A tryptophan, with its broad indole ring, stands out in the site considered here, a surface of strands and loops on a gp53-like domain-containing protein from Enterobacterales.

The target sequence, which may be a single domain: MGSFKSRLTMNGYMLLPGGLIIQWGRVPLDYSMEHGSYAVPGGSVHKYKGSSLFPIAFPTSLMCITSTSNDVPNTYISSVYPASTREFGWSYQSTQAYNPAGSGSNSFCWVAFGF

The starting design, a 78-residue minibinder: MTVDLDGVTDEDIEEAAREILRLMKELRLSKGFFLFLYRLAGVYEQMSMPKLDDLSDDEVVRYLVLALRFLRERARRS

Backbone model:
């Protein structure tokens, strides 16, 4: 418990009363992680997915996680999913095409609760 | 036995809400981070809220308590 007090950084966590834990972070969008695309009028929509580690593992359970995208017009929808007590999965769709160099300046934020 | 939600009391939730508010001030986080917590609870349709800049500390705590209660309830269903 003493080693799990808090880490108040961009990707961090905090222990709360009752054994609850909140974690948060920011994931740069990684345009090298494309796993498909589909045509639309005027172009294509590209699908990306990956995973990220929590700052610390939840000891018992990941209760829930949510995300938002702060990107402007070429990133449409980001999603996060529970994968385990140590990591979560993410996906998004964008008109931004595959780029093996990875992410640019765009990212999404996430917040998770568990215990 | 690991920690489970039977041990998370309403008093724990109120204390957690106050700790979150204190950390928001310490980290200079906007009340937009508070909106993330509200959305995380899955509150239906992300209910219309007053302008966050106009909320008092007590009002922020009340909304955080609501969000944490919904999180406890959702976890009981998982």
């Amino acid at each position: 418990m003493g080693s799990f007090k808090s880490r108040l950084t961009m990707n961090g966590y905090m222990l709360l009363p009752g054994g609850l834990i909140i974690q948060w972070g920011r994931v740069p969008l990684d345009y090298s992680m494309e796993h498909g695309s589909y045509a639309v009028p005027g172009g294509s929509v590209h699908k990306y997915k990956g995973s990220s580690l929590f700052p610390i593992a939840f000891p018992t359970s990941l209760m829930c996680i949510t995300s938002t995208s702060n990107d402007v017009p070429n990133t449409y929808i980001s999603s996060v999913y529970p994968a385990s007590t140590r990591e979560f999965g993410w996906s998004y769709q964008s008109t931004q095409a595959y780029n093996p160099a990875g992410s640019g300046s765009n990212s999404f934020c996430w917040v998770a609760f568990g215990f | 036995m690991t920690v489970d939600l039977d041990g998370v009391t309403d008093e724990d939730i109120e204390e957690a809400a106050r700790e979150i508010l204190r950390l928001m001030k310490e980290l200079r986080l906007s009340k937009g981070f508070f909106l993330f917590l509200y959305r995380l609870a899955g509150v239906y349709e992300q209910m219309s809220m007053p302008k966050l800049d106009d909320l008092s500390d007590d009002e922020v705590v009340r909304y955080l308590v609501l969000a944490l209660r919904f999180l406890r309830e959702r976890a009981r269903r998982s």

All structures and binding outcomes here come from computation, not measurement. Each variant makes substitutions in the working design, meaning the best binder so far, and is compared with it.

Problem. The starting design cannot be placed on the target with confidence. What happens with the loop substitutions D4N and L29F, plus L27N in helix 1?

Solution. The variant ranks lower and is dropped. Its placement is also uncertain, so contacts cannot explain the result.

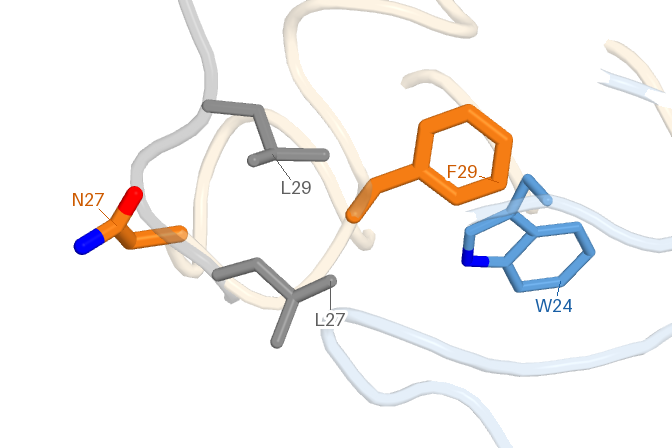
L27N and L29F near target W24, with the old binder overlaid on the new pose; old side chains are gray, new ones orange and target residues blue. In every panel, a dashed line is a polar contact in that particular model; the text follows the consensus of the predictions, so the two can differ.

Problem. How do D4N and L29F fare when binder L27 is left alone?

Solution. The ranking is about unchanged, and the starting design stays. There is still no reliable pose, but the comparison points to L27N, a polar amide replacing a hydrophobic side chain, as the previous variant's liability.

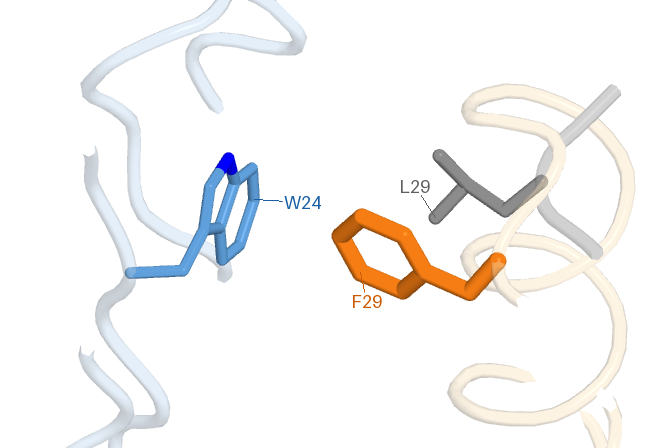
L29F beside target W24.

Problem. What follows from L23M in helix 1 and G32D in helix 2?

Solution. The pair is computed to be favorable and enters the working design. The binder now has a defined placement, with its M23 against target L8 and W24 and its D32 just grazing target T68. Flexible methionine plausibly molds itself to the leucine and indole, while replacing glycine may steady helix 2, though neither effect is isolated.

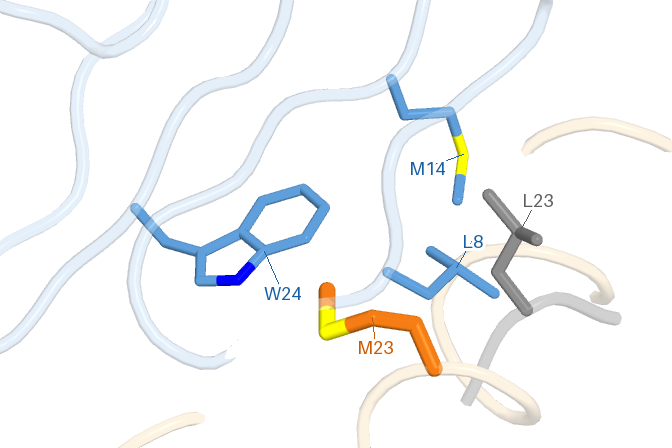
L23M with target L8, M14 and W24.

Problem. V8F enlarges a loop residue, while F36A and R39K alter helix 2. How does the combination rank?

Solution. It ranks far higher, and all three substitutions are kept. Binder V8 met target P17 alone, whereas F8 spreads across L16, P17 and L20, a nonpolar patch suited to an aromatic ring. Binder F36 lay against target T66, S67, W110 and V111, of which A36 keeps only V111. Where R39 had no lasting contact, binder K39 rests on target T66 and hydrogen-bonds to the backbone of S67. Removing the bulky ring may make room for this approach.

Elsewhere, binder V3 reaches target L20, and target R26 gains a contact with binder L29 and a salt bridge with binder D32. Binder L27 and L37 leave target W24 and F113, respectively. The credit belongs to the set.

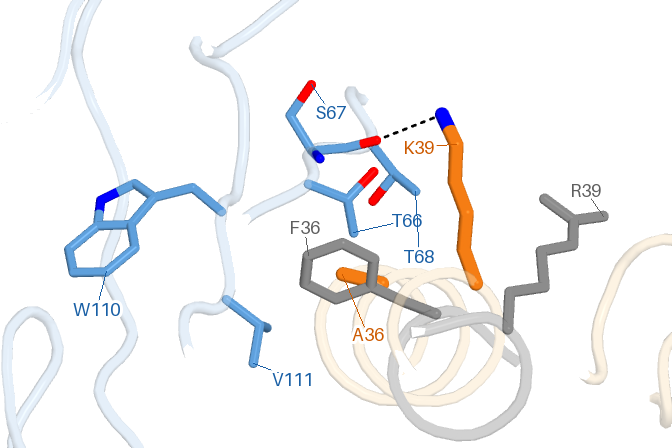
F36A and R39K with target T66, S67, T68, W110 and V111.

Problem. What is the effect of L5R in the loop together with E19V and R22N in helix 1?

Solution. These are predicted to diminish binding and are not kept. The binder adopts a different pose, in which R5 lacks the leucine's contact with target L20. Binder position 19 moves from target F4 to L8 and M14, and position 22 loses its faint touch on target G2 and L8. A charged arginine may be a poor partner for L20, but the rearrangement obscures the cause.

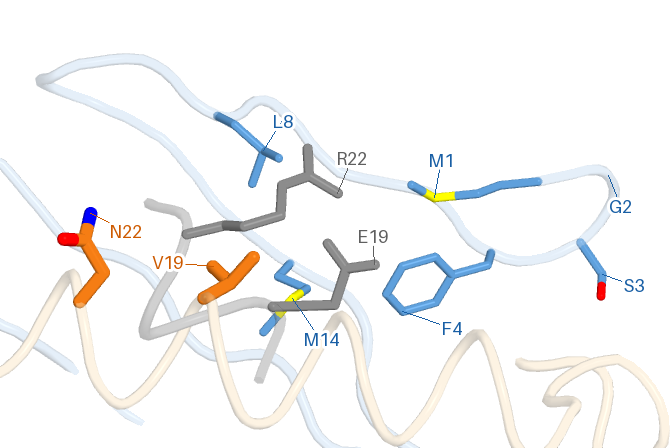
E19V and R22N with target M1, G2, S3, F4, L8 and M14.

Problem. How does the binder's opening loop take V3P and G7A?

Solution. This variant ranks higher and becomes the working design. The contacts do not show why: binder P3 lies on target L20 and F115 as valine did, and A7 skims target P17 and G18 as glycine did. Binder L29 even parts from target R26. Both substitutions restrict the backbone, so a loop with less freedom to lose on binding is one possible explanation.

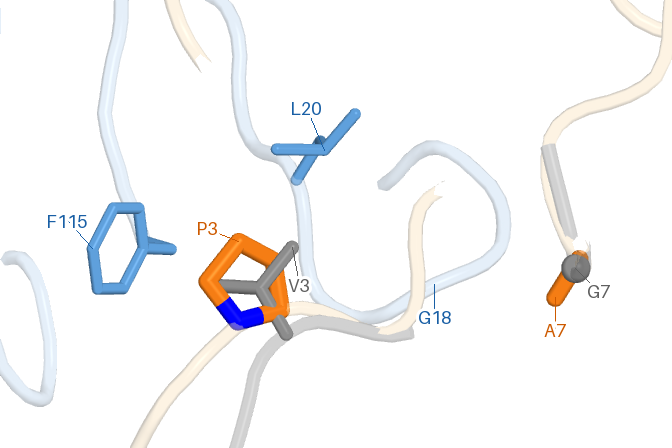
V3P and G7A with target G18, L20 and F115.

Problem. Suppose P3I in the loop is paired with D32G in helix 2. What changes?

Solution. The pair is computed to be roughly neutral, and the working design stands. Binder I3 keeps target F115 and exchanges L20 for G19. Binder G32 gives up the salt bridge to target R26 but retains its backbone hydrogen bond to T68, which needs no side chain. The salt bridge therefore seems dispensable, unless isoleucine offsets its loss.

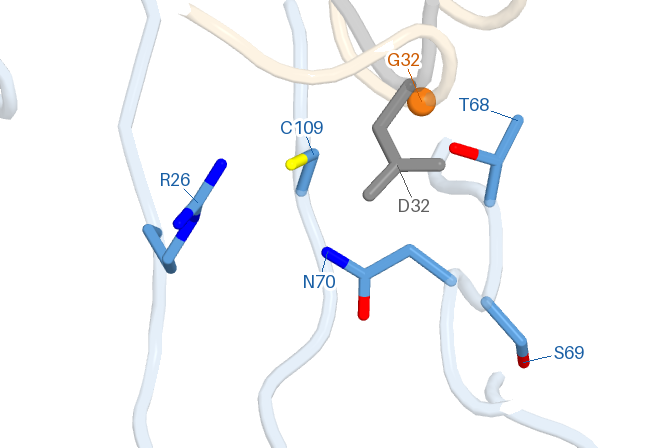
D32G with target R26, T68, S69, N70 and C109.

Problem. Where does a variant with P3L in the loop and E19S in helix 1 rank?

Solution. It ranks far lower and is discarded. Binder L3 leaves target L20 and F115 and only brushes G18 and G19. Binder E19 lay along target G2, S3 and F4, hydrogen-bonding to the S3 backbone, while the shorter serine scarcely reaches F4 and M14.

Binder F8, A16 and R74 also lose target L16, F4 and C64, respectively. These scattered losses appear to outweigh new contacts from binder M23 to target M14 and from binder L27 to target L8.

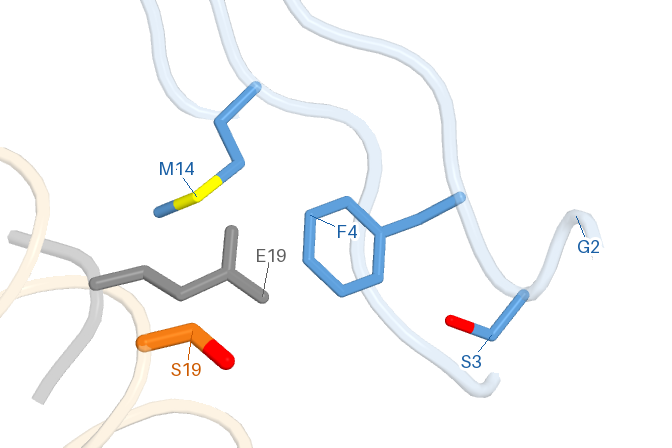
E19S with target G2, S3, F4 and M14.

Problem. D12V and L27E in helix 1, with D32M in helix 2, redistribute the binder's charge. What is the result?

Solution. The set is computed to be unfavorable, so it is left out. Binder V12 adds target F4 to its P17 contact, E27 adds target M10 to T9, and binder A7 settles against target P17. Binder M32 meets target N70 and C109 in place of the bonds to R26 and T68. Added contacts need not help: a carboxylate beside a methionine may pay for shedding water without gaining a charged partner.

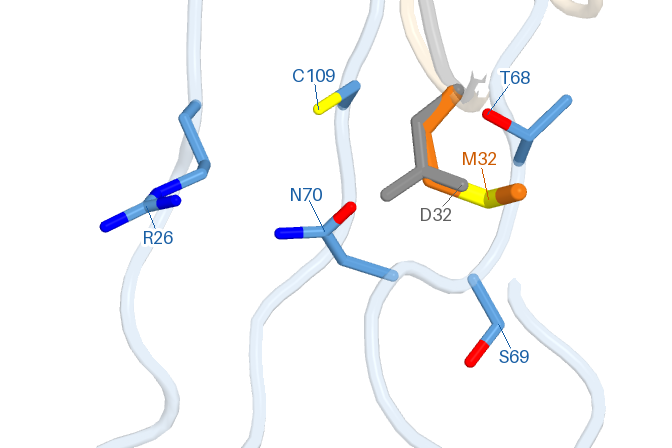
D32M with target R26, T68, S69, N70 and C109.

Problem. What do E19H and R22K in helix 1 do alongside A75M in helix 3?

Solution. Predicted binding diminishes, and the working design is retained. Binder H19 keeps target F4 but loses G2 and S3, including the hydrogen bond, and K22 has no stable partner. Binder M75 extends beyond the alanine's contact with target M63 to L20, F113 and F115, while its neighbor R74 loses target C64. The extra bulk may nudge helix 3, or the cost may lie in helix 1.

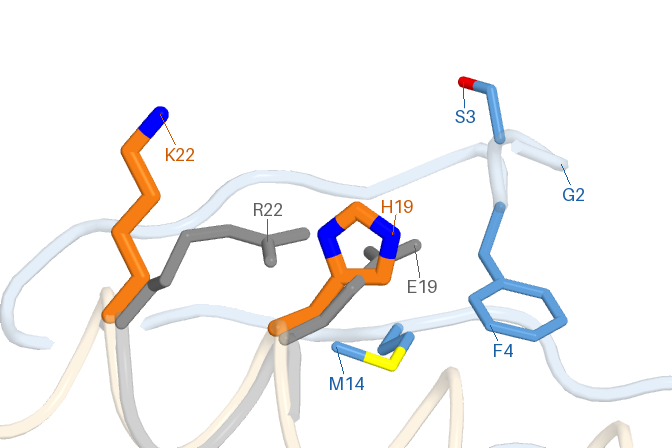
E19H and R22K with target G2, S3, F4 and M14.

Problem. How does L27F in helix 1 combine with A75K in helix 3?

Solution. The combination is computed to be strongly unfavorable and is set aside. The binder sits differently, with position 27 moving from target T9 to M10 and W24, and position 75 from target M63 to G18. A long, charged lysine probably fits badly in the alanine's nonpolar surroundings, although the new ring could also drive the move.

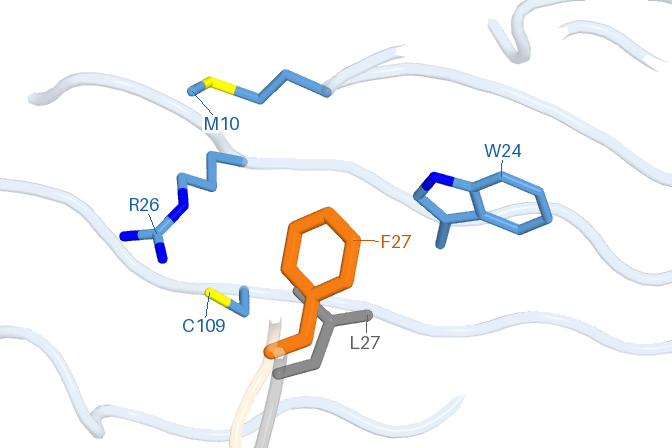
L27F with target M10, W24, R26 and C109, the old binder overlaid on the new pose.

Problem. Two leucines become methionines, L27M in helix 1 and L71M in helix 3. What is predicted?

Solution. Binding is predicted to diminish sharply, and both leucines stay. In a shifted pose, binder M27 trades target T9 for G25, C109 and a backbone hydrogen bond to T68. Binder M71 moves from target F113 to L20, and binder L37 picks up F113. Binder P3 and D12 lose target L20 and P17, and binder D4 loses its backbone hydrogen bond with target G18. Since both substitutions remain hydrophobic, shape seems to matter at one or both positions.

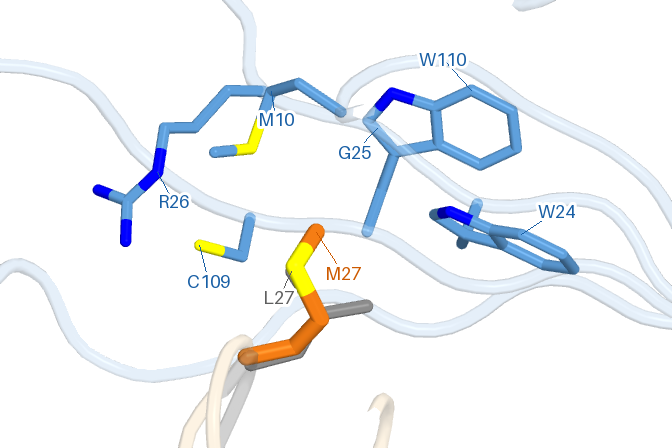
L27M with target M10, W24, G25, R26, C109 and W110, the old binder overlaid on the new pose.

Problem. What comes of L5P in the loop and L37M in helix 2?

Solution. Together they are predicted to boost binding, and both are carried forward. Binder L37 only skimmed target I22 and V111, whereas M37 sits against I22. Binder P5 touches target L20 more lightly than leucine did and P3 leaves it, while binder D12 gains target F4. Methionine's reach may improve the fit on the strands, and proline may stiffen the loop, but their shares cannot be separated.

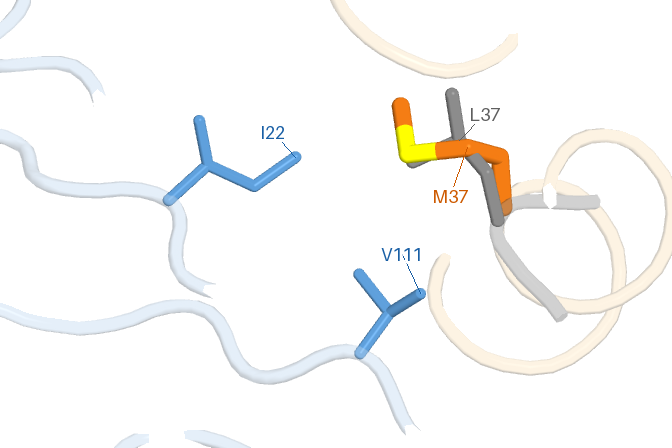
L37M with target I22 and V111.

Problem. A7S in the loop and A75S in helix 3 each add a hydroxyl. How does this variant compare?

Solution. It ranks far lower, so the alanines remain. The binder takes another pose, with S7 losing the light contact with target P17 and G18. Binder S75 grazes target G18 instead of L20, M63 and F113. Such faint contacts hardly explain so large a drop, though a hydroxyl may be costly to bury in that hydrophobic patch.

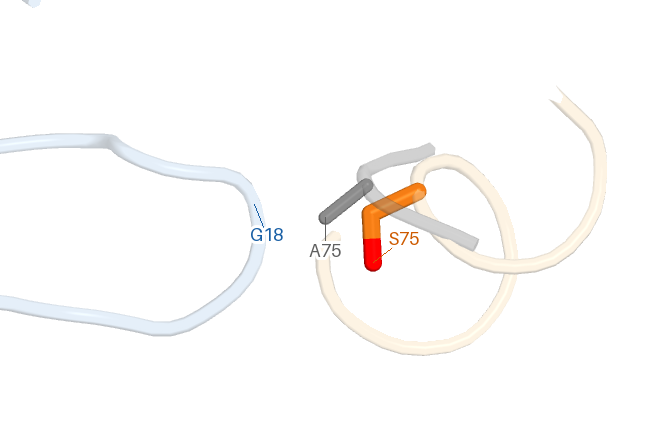
A75S near target G18, the old binder overlaid on the new pose.

Problem. What happens with L40S in helix 2 and L71A in helix 3?

Solution. The pair is computed to be highly unfavorable and is not adopted. In the working design, binder L40 covers target C64, I65, T66, V111 and A112, and binder L71 leans on target F113. The variant can no longer be placed reliably. Serine and alanine are presumably too small to cover this stretch of strands, though neither is tested alone.

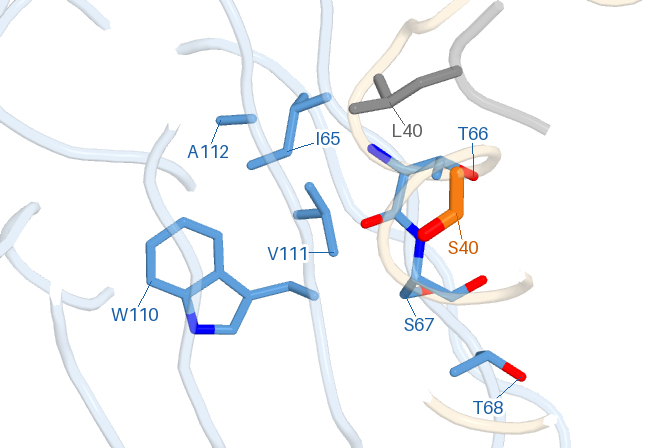
L40S with target I65, T66, S67, T68, W110, V111 and A112, the variant overlaid on the earlier design's pose.

Problem. How do F33L in helix 2 and L71G in helix 3 affect the design?

Solution. They are predicted to diminish binding greatly, and neither is kept. Binder F33 spanned target W24 and V111, but in the shifted pose L33 just reaches T66. Binder G71 leaves target F113 for a slight touch on P17 and G18. Binder L27 and L37 take over target W24 and F113, while binder M1, P3 and D4 lose target T60, F115 and G18. Losing the aromatic ring may loosen the fit, and glycine may also weaken helix 3.

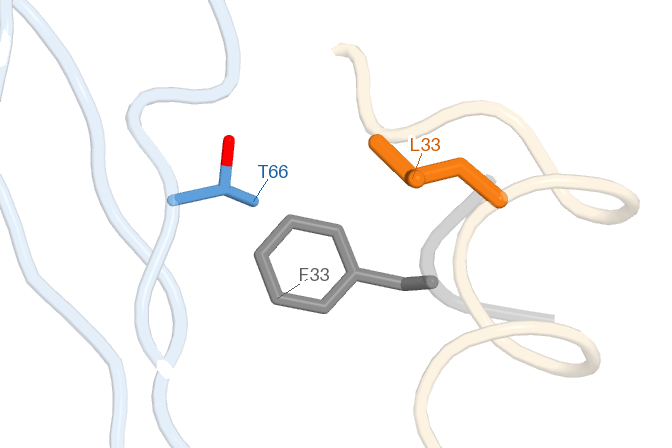
F33L near target T66, the old binder overlaid on the new pose.

Problem. What is the outcome of F8I in the loop with E19K in helix 1?

Solution. The variant ranks lower, leaving the working design in place. Binder I8 meets target L16, P17 and L20, just as phenylalanine did. Binder E19, by now only brushing target S3, L8 and M14, gives way to a lysine lying on F4 and M14. Binder A75 gains target L20, and binder M1 loses its backbone hydrogen bond to target T60. The contacts give no clear cause; isoleucine's smaller surface or the reversed charge could contribute.

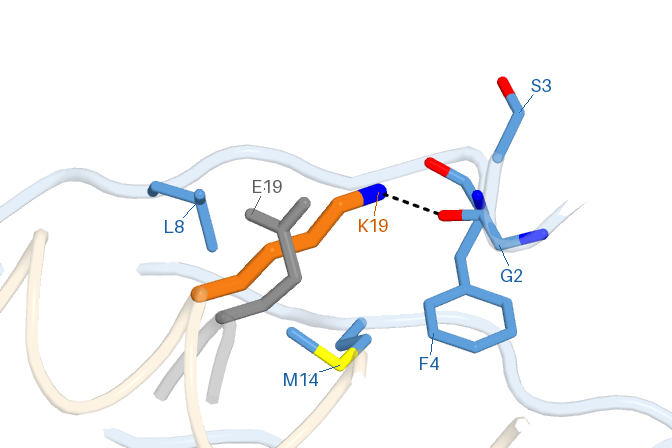
E19K with target G2, S3, F4, L8 and M14.

The best design overall is the one formed by adding L5P and L37M. It carries V3P, L5P, G7A, V8F, L23M, G32D, F36A, L37M and R39K, ranks far higher than the start, and has a confidently predicted interface.

Its sequence: MTPDPDAFTDEDIEEAAREILRMMKELRLSKDFFLAMYKLAGVYEQMSMPKLDDLSDDEVVRYLVLALRFLRERARRS

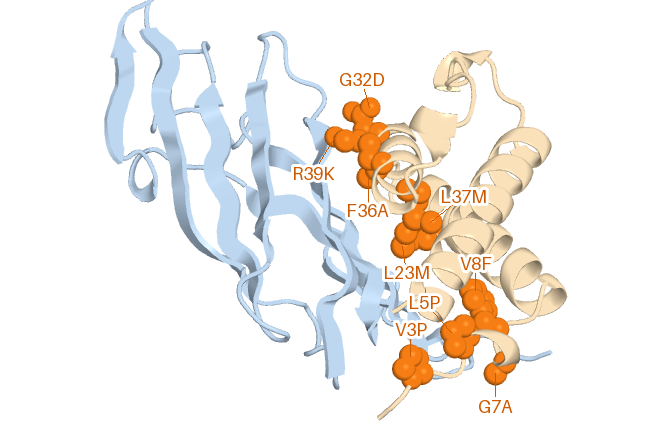
The whole final complex, with the target pale blue, the binder pale orange and side chains that differ from the start as orange spheres.

The predictions favor a binder that covers the target's strands with well-fitted hydrophobic side chains. At the center are an aromatic F33 on target W24 and V111, L40 across target C64 to T66, V111 and A112, and L71 on target F113. Flexible methionines suit binder position 23, against target L8 and W24, and position 37, against target I22. A small residue at binder position 36 goes well with a lysine at 39 that reaches the backbone of target S67.

Around that center, the predictions favor an aromatic residue at binder position 8 on target L16, P17 and L20, in a proline-containing loop whose backbone hydrogen-bonds to target T60 and G18. Binder D12, E15 and A16 gather around target F4, while a salt bridge to target R26 appears optional.

They disfavor shrinking binder F33, L40 or L71, putting larger or polar residues in place of A75, and replacing L27 or E19. Nearly all of this evidence comes from combined substitutions, so it supports the overall pattern more firmly than any single position.